The target was the nitrogen regulatory protein P-II from Sediminispirochaeta.

Target sequence: MIEMNIIANQSIEEDIIEVLEARGFRDNFSLFSPLFGRGRHGRREASAIWPEKNVMFYIVMEDDQIDVLVADLKMLKEKFEQEGIRCYVKRDISRLL

Starting antibody Fv, numbered sequentially along each chain (H: marks heavy-chain residues, L: light-chain residues, and unprefixed residues are the target's): VH: QVQLVQSGAEVKKPGSSVKVSCKASGGTFRVRRISWVRQAPGQGLEWMGWIYLSSGNANYAQKFQGRVIITADESSNTAYMELNSLKSEDTAVYYCAKIGLHHFLPNYPPTEGNEPIWGQGTMVTVSS VL: DIVLTQTPLSLPVSLGDQASISCRSSQSLDSSNGGNYLHWYLQKPGQSPKLLIYKVSNRYSGVPDRFSGSGSGTDFTLKISRVEAEDLGVYFCSQDGKNFRYTFGAGTKLELK

Structure prediction before any mutation:
Amino acid sequence: MIEMNIIANQSIEEDIIEVLEARGFRDNFSLFSPLFGRGRHGRREASAIWPEKNVMFYIVMEDDQIDVLVADLKMLKEKFEQEGIRCYVKRDISRLL
Amino acid sequence: QVQLVQSGAEVKKPGSSVKVSCKASGGTFRVRRISWVRQAPGQGLEWMGWIYLSSGNANYAQKFQGRVIITADESSNTAYMELNSLKSEDTAVYYCAKIGLHHFLPNYPPTEGNEPIWGQGTMVTVSS
Amino acid sequence: DIVLTQTPLSLPVSLGDQASISCRSSQSLDSSNGGNYLHWYLQKPGQSPKLLIYKVSNRYSGVPDRFSGSGSGTDFTLKISRVEAEDLGVYFCSQDGKNFRYTFGAGTKLELK
Repeated sequence: MIEMNIIANQSIEEDIIEVLEARGFRDNFSLFSPLFGRGRHGRREASAIWPEKNVMFYIVMEDDQIDVLVADLKMLKEKFEQEGIRCYVKRDISRLL
Repeated sequence: QVQLVQSGAEVKKPGSSVKVSCKASGGTFRVRRISWVRQAPGQGLEWMGWIYLSSGNANYAQKFQGRVIITADESSNTAYMELNSLKSEDTAVYYCAKIGLHHFLPNYPPTEGNEPIWGQGTMVTVSS
Repeated sequence: DIVLTQTPLSLPVSLGDQASISCRSSQSLDSSNGGNYLHWYLQKPGQSPKLLIYKVSNRYSGVPDRFSGSGSGTDFTLKISRVEAEDLGVYFCSQDGKNFRYTFGAGTKLELK
């Protein structure tokens, strides 16, 4: 089993949910929203900036589901050039309960 | 099956406004984003904007910025498009549509929620 | 926003003819994921538009194989190998660039001579 963590700008939360549901992840992810973070922003003059509002998706899945979902997330990242999408995977996990 | 059902035809005077509704109903999946597209008689399609039903966040075509207001009522799964300062050239059929993101992805698994869905259209006539 | 220019605007044909419709975009539609987000619709009188081809060359469910799409960059083509009566109507290209901001071509009317 693997654990996938998707961290993205809150503005694309709904698009990520739509992708997850289309791949069969309707009731088997957790969403942390809003998630406050600090990161690079596109403004040149912004030195005292409000924290970005992000979201995090926590998903446990089988190893064979990752490639298609990552391809979908890459498509979203291409469509939303100014928005950050980061995807982290941890492998070799087990469900104990 | 998911359906998009729009409000009925309207006749308006120049300078007034119109508000068209679009209710998503049926099916086993939730409609999350609604686009508005219009078509004047004998003319092409014009995208006006879209809205997320849950957040109310909207995006507008440049041509309609400042004249169109798109809103949503999540509790009723209904989107609204209001066009202000009507002119005779605003006479058109106004469509709402769900254009599924997943429908355009390669290697897409078959799910019933991913087909494009258009409302029946709402004729708005602006008589001078 | 991206402008799509279709040619011809009117295409008279006889049944059984091959038809070819061009769509040119004001900007490249190439993507790093190996596809272009250019699509083709058919609209018959009194009906909403119906999707025919998505992402340049992929036929939507139930679309006959006589329809084919091709192109890249700024230049795209829809071909109908043998026109049938049910193919008559107005064809639109469309694109959904950044933030799903859609634009449409002006349309090409496929009609009998």

All structures and effects described here were computed from predicted complexes, and none was measured.

The first mutant carried L:N99I/L:F100L in CDR-L3, and its computed binding fell far below that of the starting design. L:Asn99 had formed a backbone-to-backbone hydrogen bond with Lys79 and rested against Phe80, while L:Phe100 had packed against both residues. The mutant could not be placed on the target with confidence, so its contacts were unknown and the loss could not be assigned to either swap.

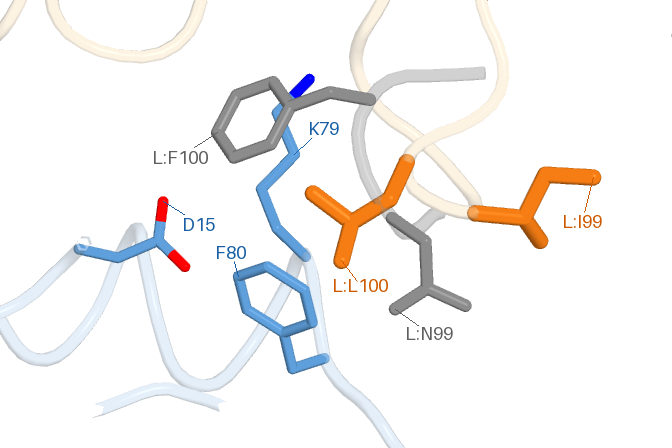
L:N99I/L:F100L laid onto the earlier pose near Asp15, Lys79 and Phe80, with old side chains in gray, new ones in orange and target residues in blue. These views use one predicted model apiece and draw its polar contacts as dashes; the discussion ignores those that don't recur across predictions.

The swap H:R32H in CDR-H1 was predicted to stabilize the complex. The arginine had formed salt bridges with Glu14 and Glu21 and packed against Ile17 and Glu18. Histidine kept that packing and hydrogen-bonded to Glu21. This suggested that a compact polar ring suited the helix surface better than a long, flexible cation, even among acidic residues. The mutant became the best design so far.

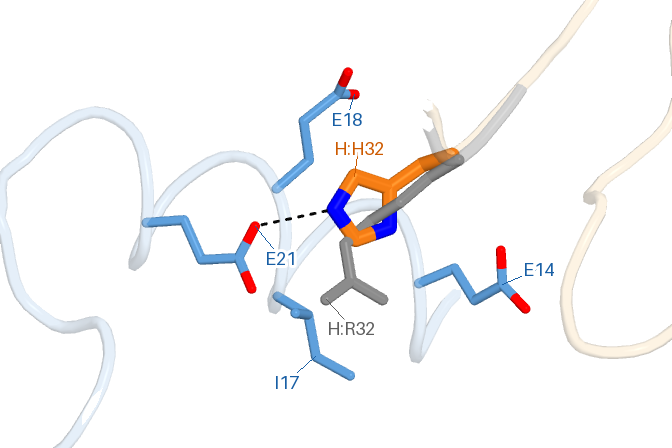
H:R32H with Glu14, Ile17, Glu18 and Glu21.

With H:Y52S/H:Y108W added, in CDR-H2 and CDR-H3 respectively, the antibody was expected to be a weaker binder. H:Tyr52 had lain against Glu14 and Asp15 and hydrogen-bonded to the latter, whereas serine reached only Glu14. Tryptophan preserved the packing of H:Tyr108 against Ala22 and Arg23 but lacked its hydrogen bond to the Ala22 backbone. The pose also shifted, costing light-chain contacts with Met75 and Glu78. Either swap could have been responsible, and neither was kept.

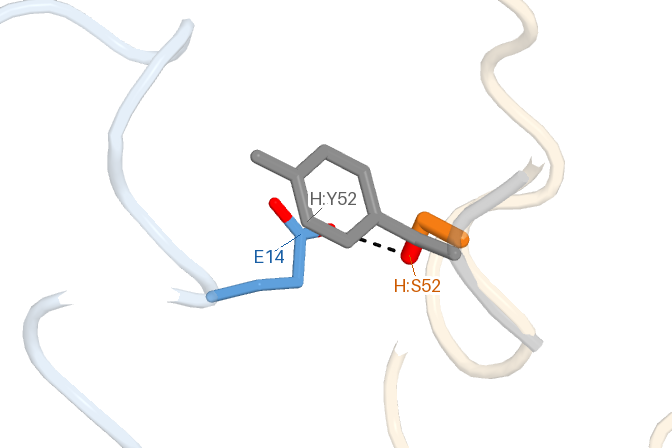
H:Y52S beside Glu14, with the old binder laid onto the new pose.

Computed binding went up with L:N99R in CDR-L3. Arginine retained the backbone hydrogen bond to Lys79 and the packing against Phe80, and it added a salt bridge with Glu83. The gain probably came from a side chain long enough to bring a positive charge to this acidic loop residue without disturbing existing contacts. The swap joined H:R32H in the best design so far.

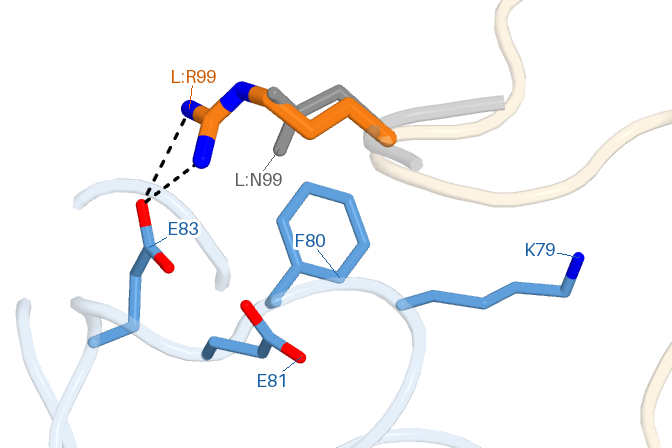
L:N99R with Lys79, Phe80, Glu81 and Glu83.

H:L105K, in CDR-H3, was predicted to destabilize the complex severely. The leucine had packed against Asp72, and a lysine might have seemed a natural partner for that carboxylate, but the mutant yielded no reliable pose. One possible reading was that the site needed nonpolar bulk more than an opposite charge. Leucine was retained.

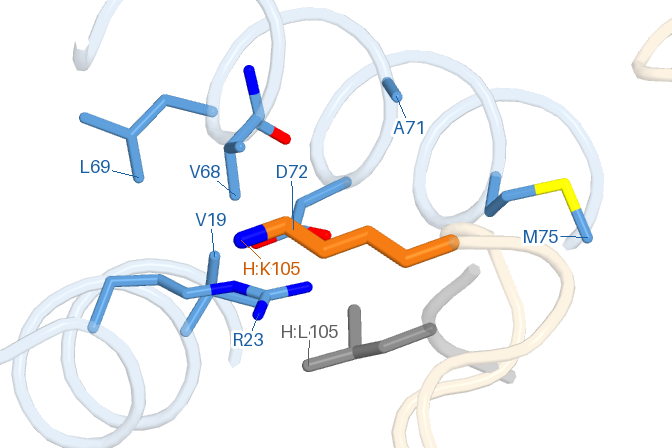
H:L105K laid onto the earlier pose among Val19, Arg23, Ala71, Asp72 and Met75.

The CDR-L1 mutant L:S31A was expected to be a much weaker binder and was discarded. Serine had hydrogen-bonded to Glu78, while alanine, lacking the hydroxyl, made no consistent contact with the target. In the heavy chain, H:His32 also lost its packing against Ile17. The size of the effect suggested that the hydroxyl helped position the antibody as well as supplying one bond.

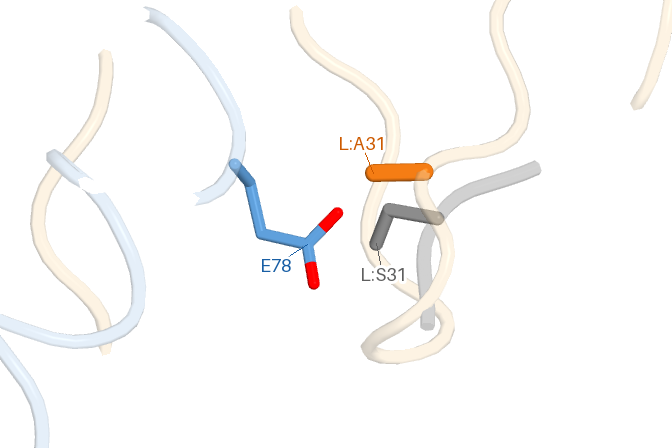
L:S31A next to Glu78.

Combining H:F104L in CDR-H3 with L:N33S in CDR-L1 raised computed binding. The phenylalanine had only grazed Met75, whereas leucine packed against it, a natural pairing of aliphatic side chains. L:Asn33 had lain against Glu78 and hydrogen-bonded to it and to the Lys74 backbone; serine engaged Glu78 through both its backbone and its hydroxyl. Elsewhere, H:His102 gained packing against Glu18 and Ala22, and L:Tyr37 lost a hydrogen bond to Glu78. The contributions of the two swaps could not be separated, and both entered the best design so far.

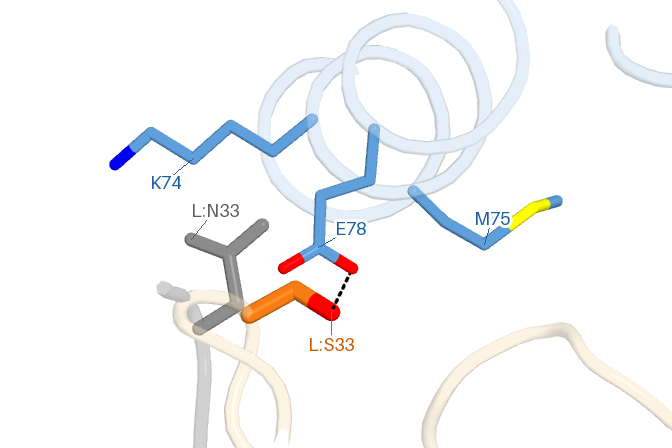
L:N33S with Lys74, Met75 and Glu78.

Computed binding dropped steeply with H:Y52H in CDR-H2. Histidine gave up the tyrosine's contacts with Asp15, instead packing against Gln10 and Ser11 and hydrogen-bonding to Glu14. The pose shifted, and H:His32 lost its contacts with Ile17, Glu18 and Glu21. The longer reach of tyrosine to Asp15 appeared to help keep the heavy chain in register along this helix, and the swap was not adopted.

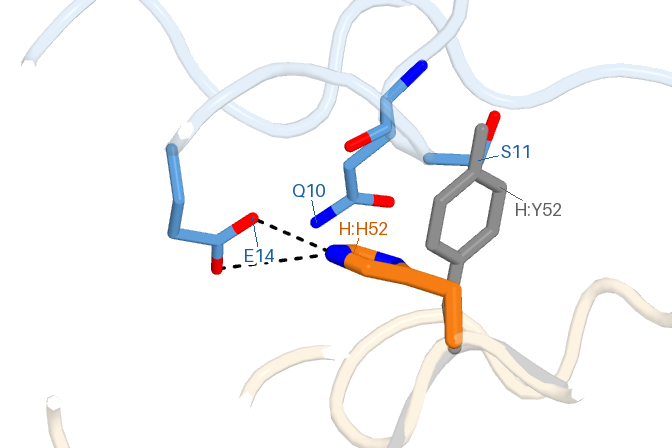
H:Y52H with Gln10, Ser11 and Glu14, with the old binder laid onto the new pose.

The double mutant H:F29D/H:Y52H was also predicted to be a far weaker binder than the best design so far. In CDR-H1, H:Phe29 had only brushed Glu21 and Arg26, and aspartate made no lasting contact. H:His52 again lay against Gln10 and Ser11 in a shifted pose, and H:His32 lost the same three partners. Because H:Y52H alone had produced a large loss, little could be concluded about H:F29D beyond its failure to compensate. Both swaps were set aside.

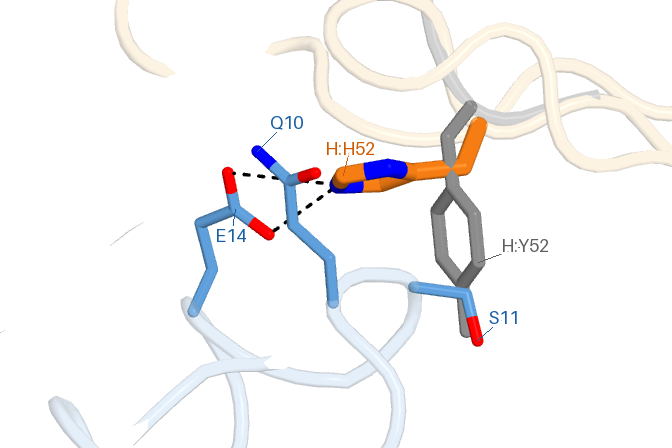
H:Y52H from the double mutant, near Gln10, Ser11 and Glu14, with the old binder laid onto the new pose.

The CDR-L3 swap L:R99I was predicted to destabilize the complex greatly. Isoleucine maintained the backbone bond to Lys79 and the packing against Phe80 but could not form the salt bridge with Glu83. Heavy-chain contacts with Glu14 and Glu18 were lost as well. This supported a role for the positive charge, although asparagine had managed without one, so a branched, nonpolar side chain may also have suited the loop poorly. Arginine stayed.

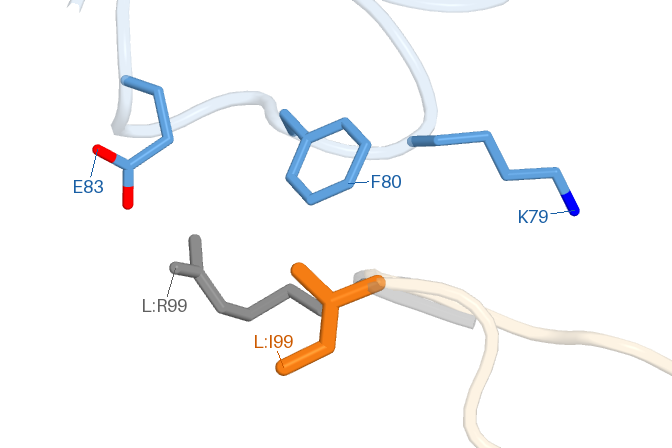
L:R99I with Lys79, Phe80 and Glu83.

H:P106V in CDR-H3 lowered computed binding and was not carried forward. Proline had packed against Ala71 and Asp72, with its backbone hydrogen-bonded to Arg23, and valine kept only the Ala71 contact. The nearby H:His102 and H:Leu104 lost their packing against Glu18 and Met75, respectively. Since proline restricts the backbone, it may have held the loop in a shape that presented several side chains at once.

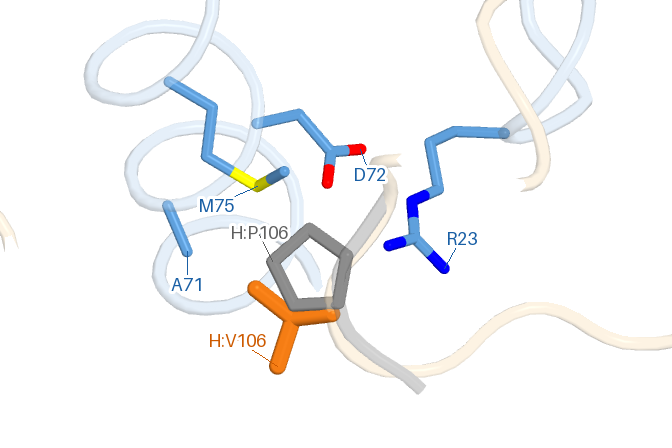
H:P106V with Arg23, Ala71, Asp72 and Met75.

With H:R30H in CDR-H1, computed binding was essentially unchanged. The arginine had formed salt bridges with Glu14 and Glu21, whereas histidine made only a glancing contact with Glu21. Those bridges apparently contributed little net stability, perhaps because water competes well for exposed charges. The best design so far kept its arginine.

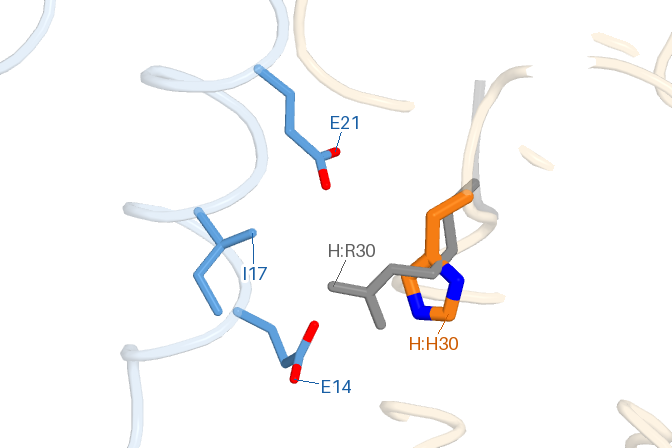
H:R30H with Glu14, Ile17 and Glu21.

The mutant H:S54D/H:P106I was expected to be a much weaker binder. In CDR-H2, H:Ser54 had hydrogen-bonded to Glu14, and aspartate instead placed a negative charge close to that carboxylate. In CDR-H3, isoleucine kept the backbone bond to Arg23 and the Ala71 contact but, like valine, lost Asp72, while H:His102 again left Glu18. Charge repulsion and the loss of proline were both plausible causes, and neither swap was retained.

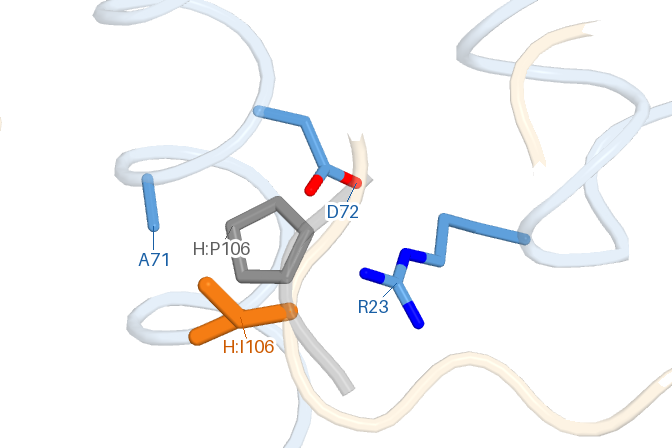
H:P106I with Arg23, Ala71 and Asp72.

Computed binding went down with H:S54G/L:D96E. Glycine replaced the serine's side-chain hydrogen bond and packing at Glu14 with a backbone hydrogen bond alone. In CDR-L3, glutamate made the same backbone bond to Lys79 as aspartate had. The visible change was therefore in CDR-H2, but neither swap was tested alone, and the pair was dropped.

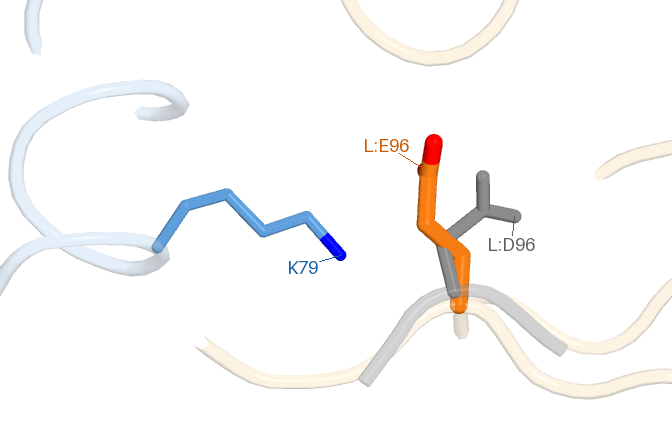
L:D96E beside Lys79.

A large destabilization was predicted for H:L101Y in CDR-H3. Leucine had nestled against Asp15, Glu18 and Val19. Tyrosine hydrogen-bonded to Glu18 and the Asp15 backbone and packed against Glu18 and Met75, but it lost Val19, and H:Leu104 no longer packed against Met75. The ring was probably too bulky for this space between the two helices, and the new hydrogen bonds did not compensate. Leucine remained in place.

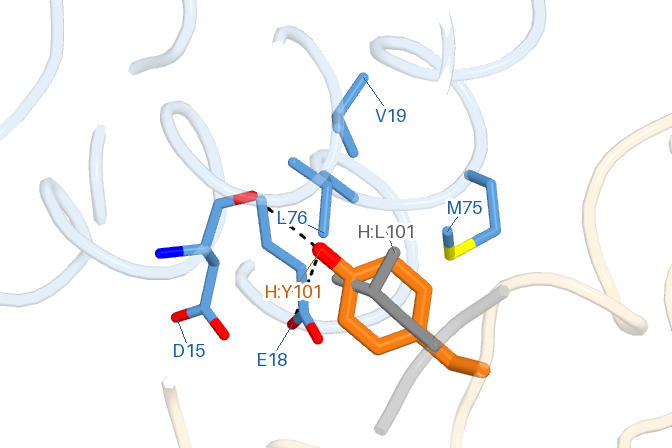
H:L101Y among Asp15, Glu18, Val19, Met75 and Leu76.

The CDR-H3 swap H:G100S sharply reduced computed binding and was rejected. Glycine had made only marginal contact with Glu18, and serine gained a hydrogen bond to it, so the contacts did not explain the loss. The loop may have needed a backbone conformation or close approach available only to glycine.

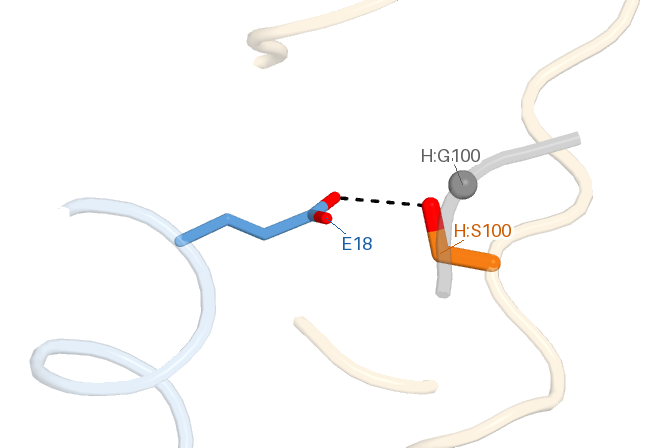
H:G100S next to Glu18.

H:Y52E, in CDR-H2, was expected to give a far weaker binder and was not kept. Glutamate still packed against Glu14 but lost both the packing and the hydrogen bond at Asp15, and it brought a negative charge to an already acidic surface. Every replacement tried at this position had lost Asp15, which suggested that tyrosine was favored for its ability to span both acidic residues.

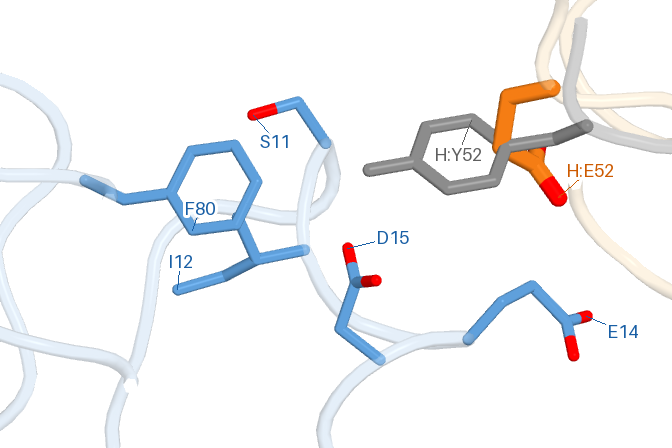
H:Y52E with Ser11, Ile12, Glu14, Asp15 and Phe80.

The best design overall carried H:R32H/H:F104L/L:N33S/L:N99R. It had a confidently modelled interface and was predicted to be a much stronger binder than the starting antibody.

Final sequences: VH: QVQLVQSGAEVKKPGSSVKVSCKASGGTFRVHRISWVRQAPGQGLEWMGWIYLSSGNANYAQKFQGRVIITADESSNTAYMELNSLKSEDTAVYYCAKIGLHHLLPNYPPTEGNEPIWGQGTMVTVSS VL: DIVLTQTPLSLPVSLGDQASISCRSSQSLDSSSGGNYLHWYLQKPGQSPKLLIYKVSNRYSGVPDRFSGSGSGTDFTLKISRVEAEDLGVYFCSQDGKRFRYTFGAGTKLELK

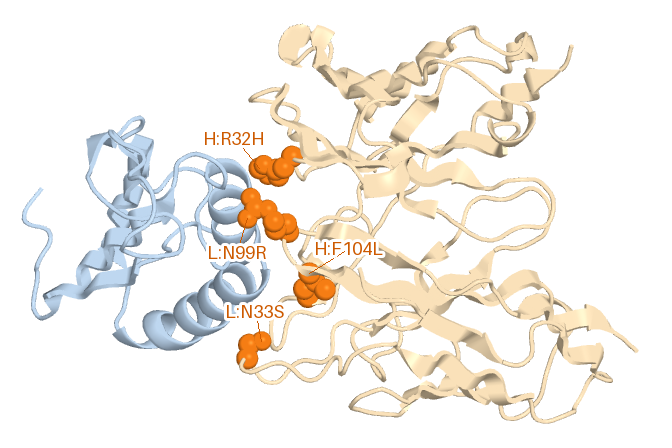
The final complex, with the target in pale blue, the binder in pale orange and side chains that differ from the start as orange spheres.

Taken together, the predictions favored a binder that met the acidic helix from Glu14 to Glu21 with well-placed hydrogen-bonding side chains: histidine at H:32, tyrosine at H:52 to reach Asp15 and, less certainly, serine at H:54. In CDR-H3 they favored leucines at H:101, H:104 and H:105, against Val19, Met75 and Asp72 respectively, with H:Gly100 and H:Pro106 probably shaping the loop. In the light chain, they favored small hydroxyl side chains near Glu78, most clearly at L:31, and an arginine at L:99 that reached Glu83 while its backbone held Lys79.

The changes to avoid, by the same predictions, were acidic side chains near Glu14 and Asp15, an aromatic ring at H:101, lysine at H:105, isoleucine at L:99, and replacement of the CDR-H3 glycine or proline. Polar contacts alone were a poor guide, since the salt bridges at H:30 and H:32 proved dispensable, while new hydrogen bonds at H:100 and H:101 accompanied large losses in computed binding.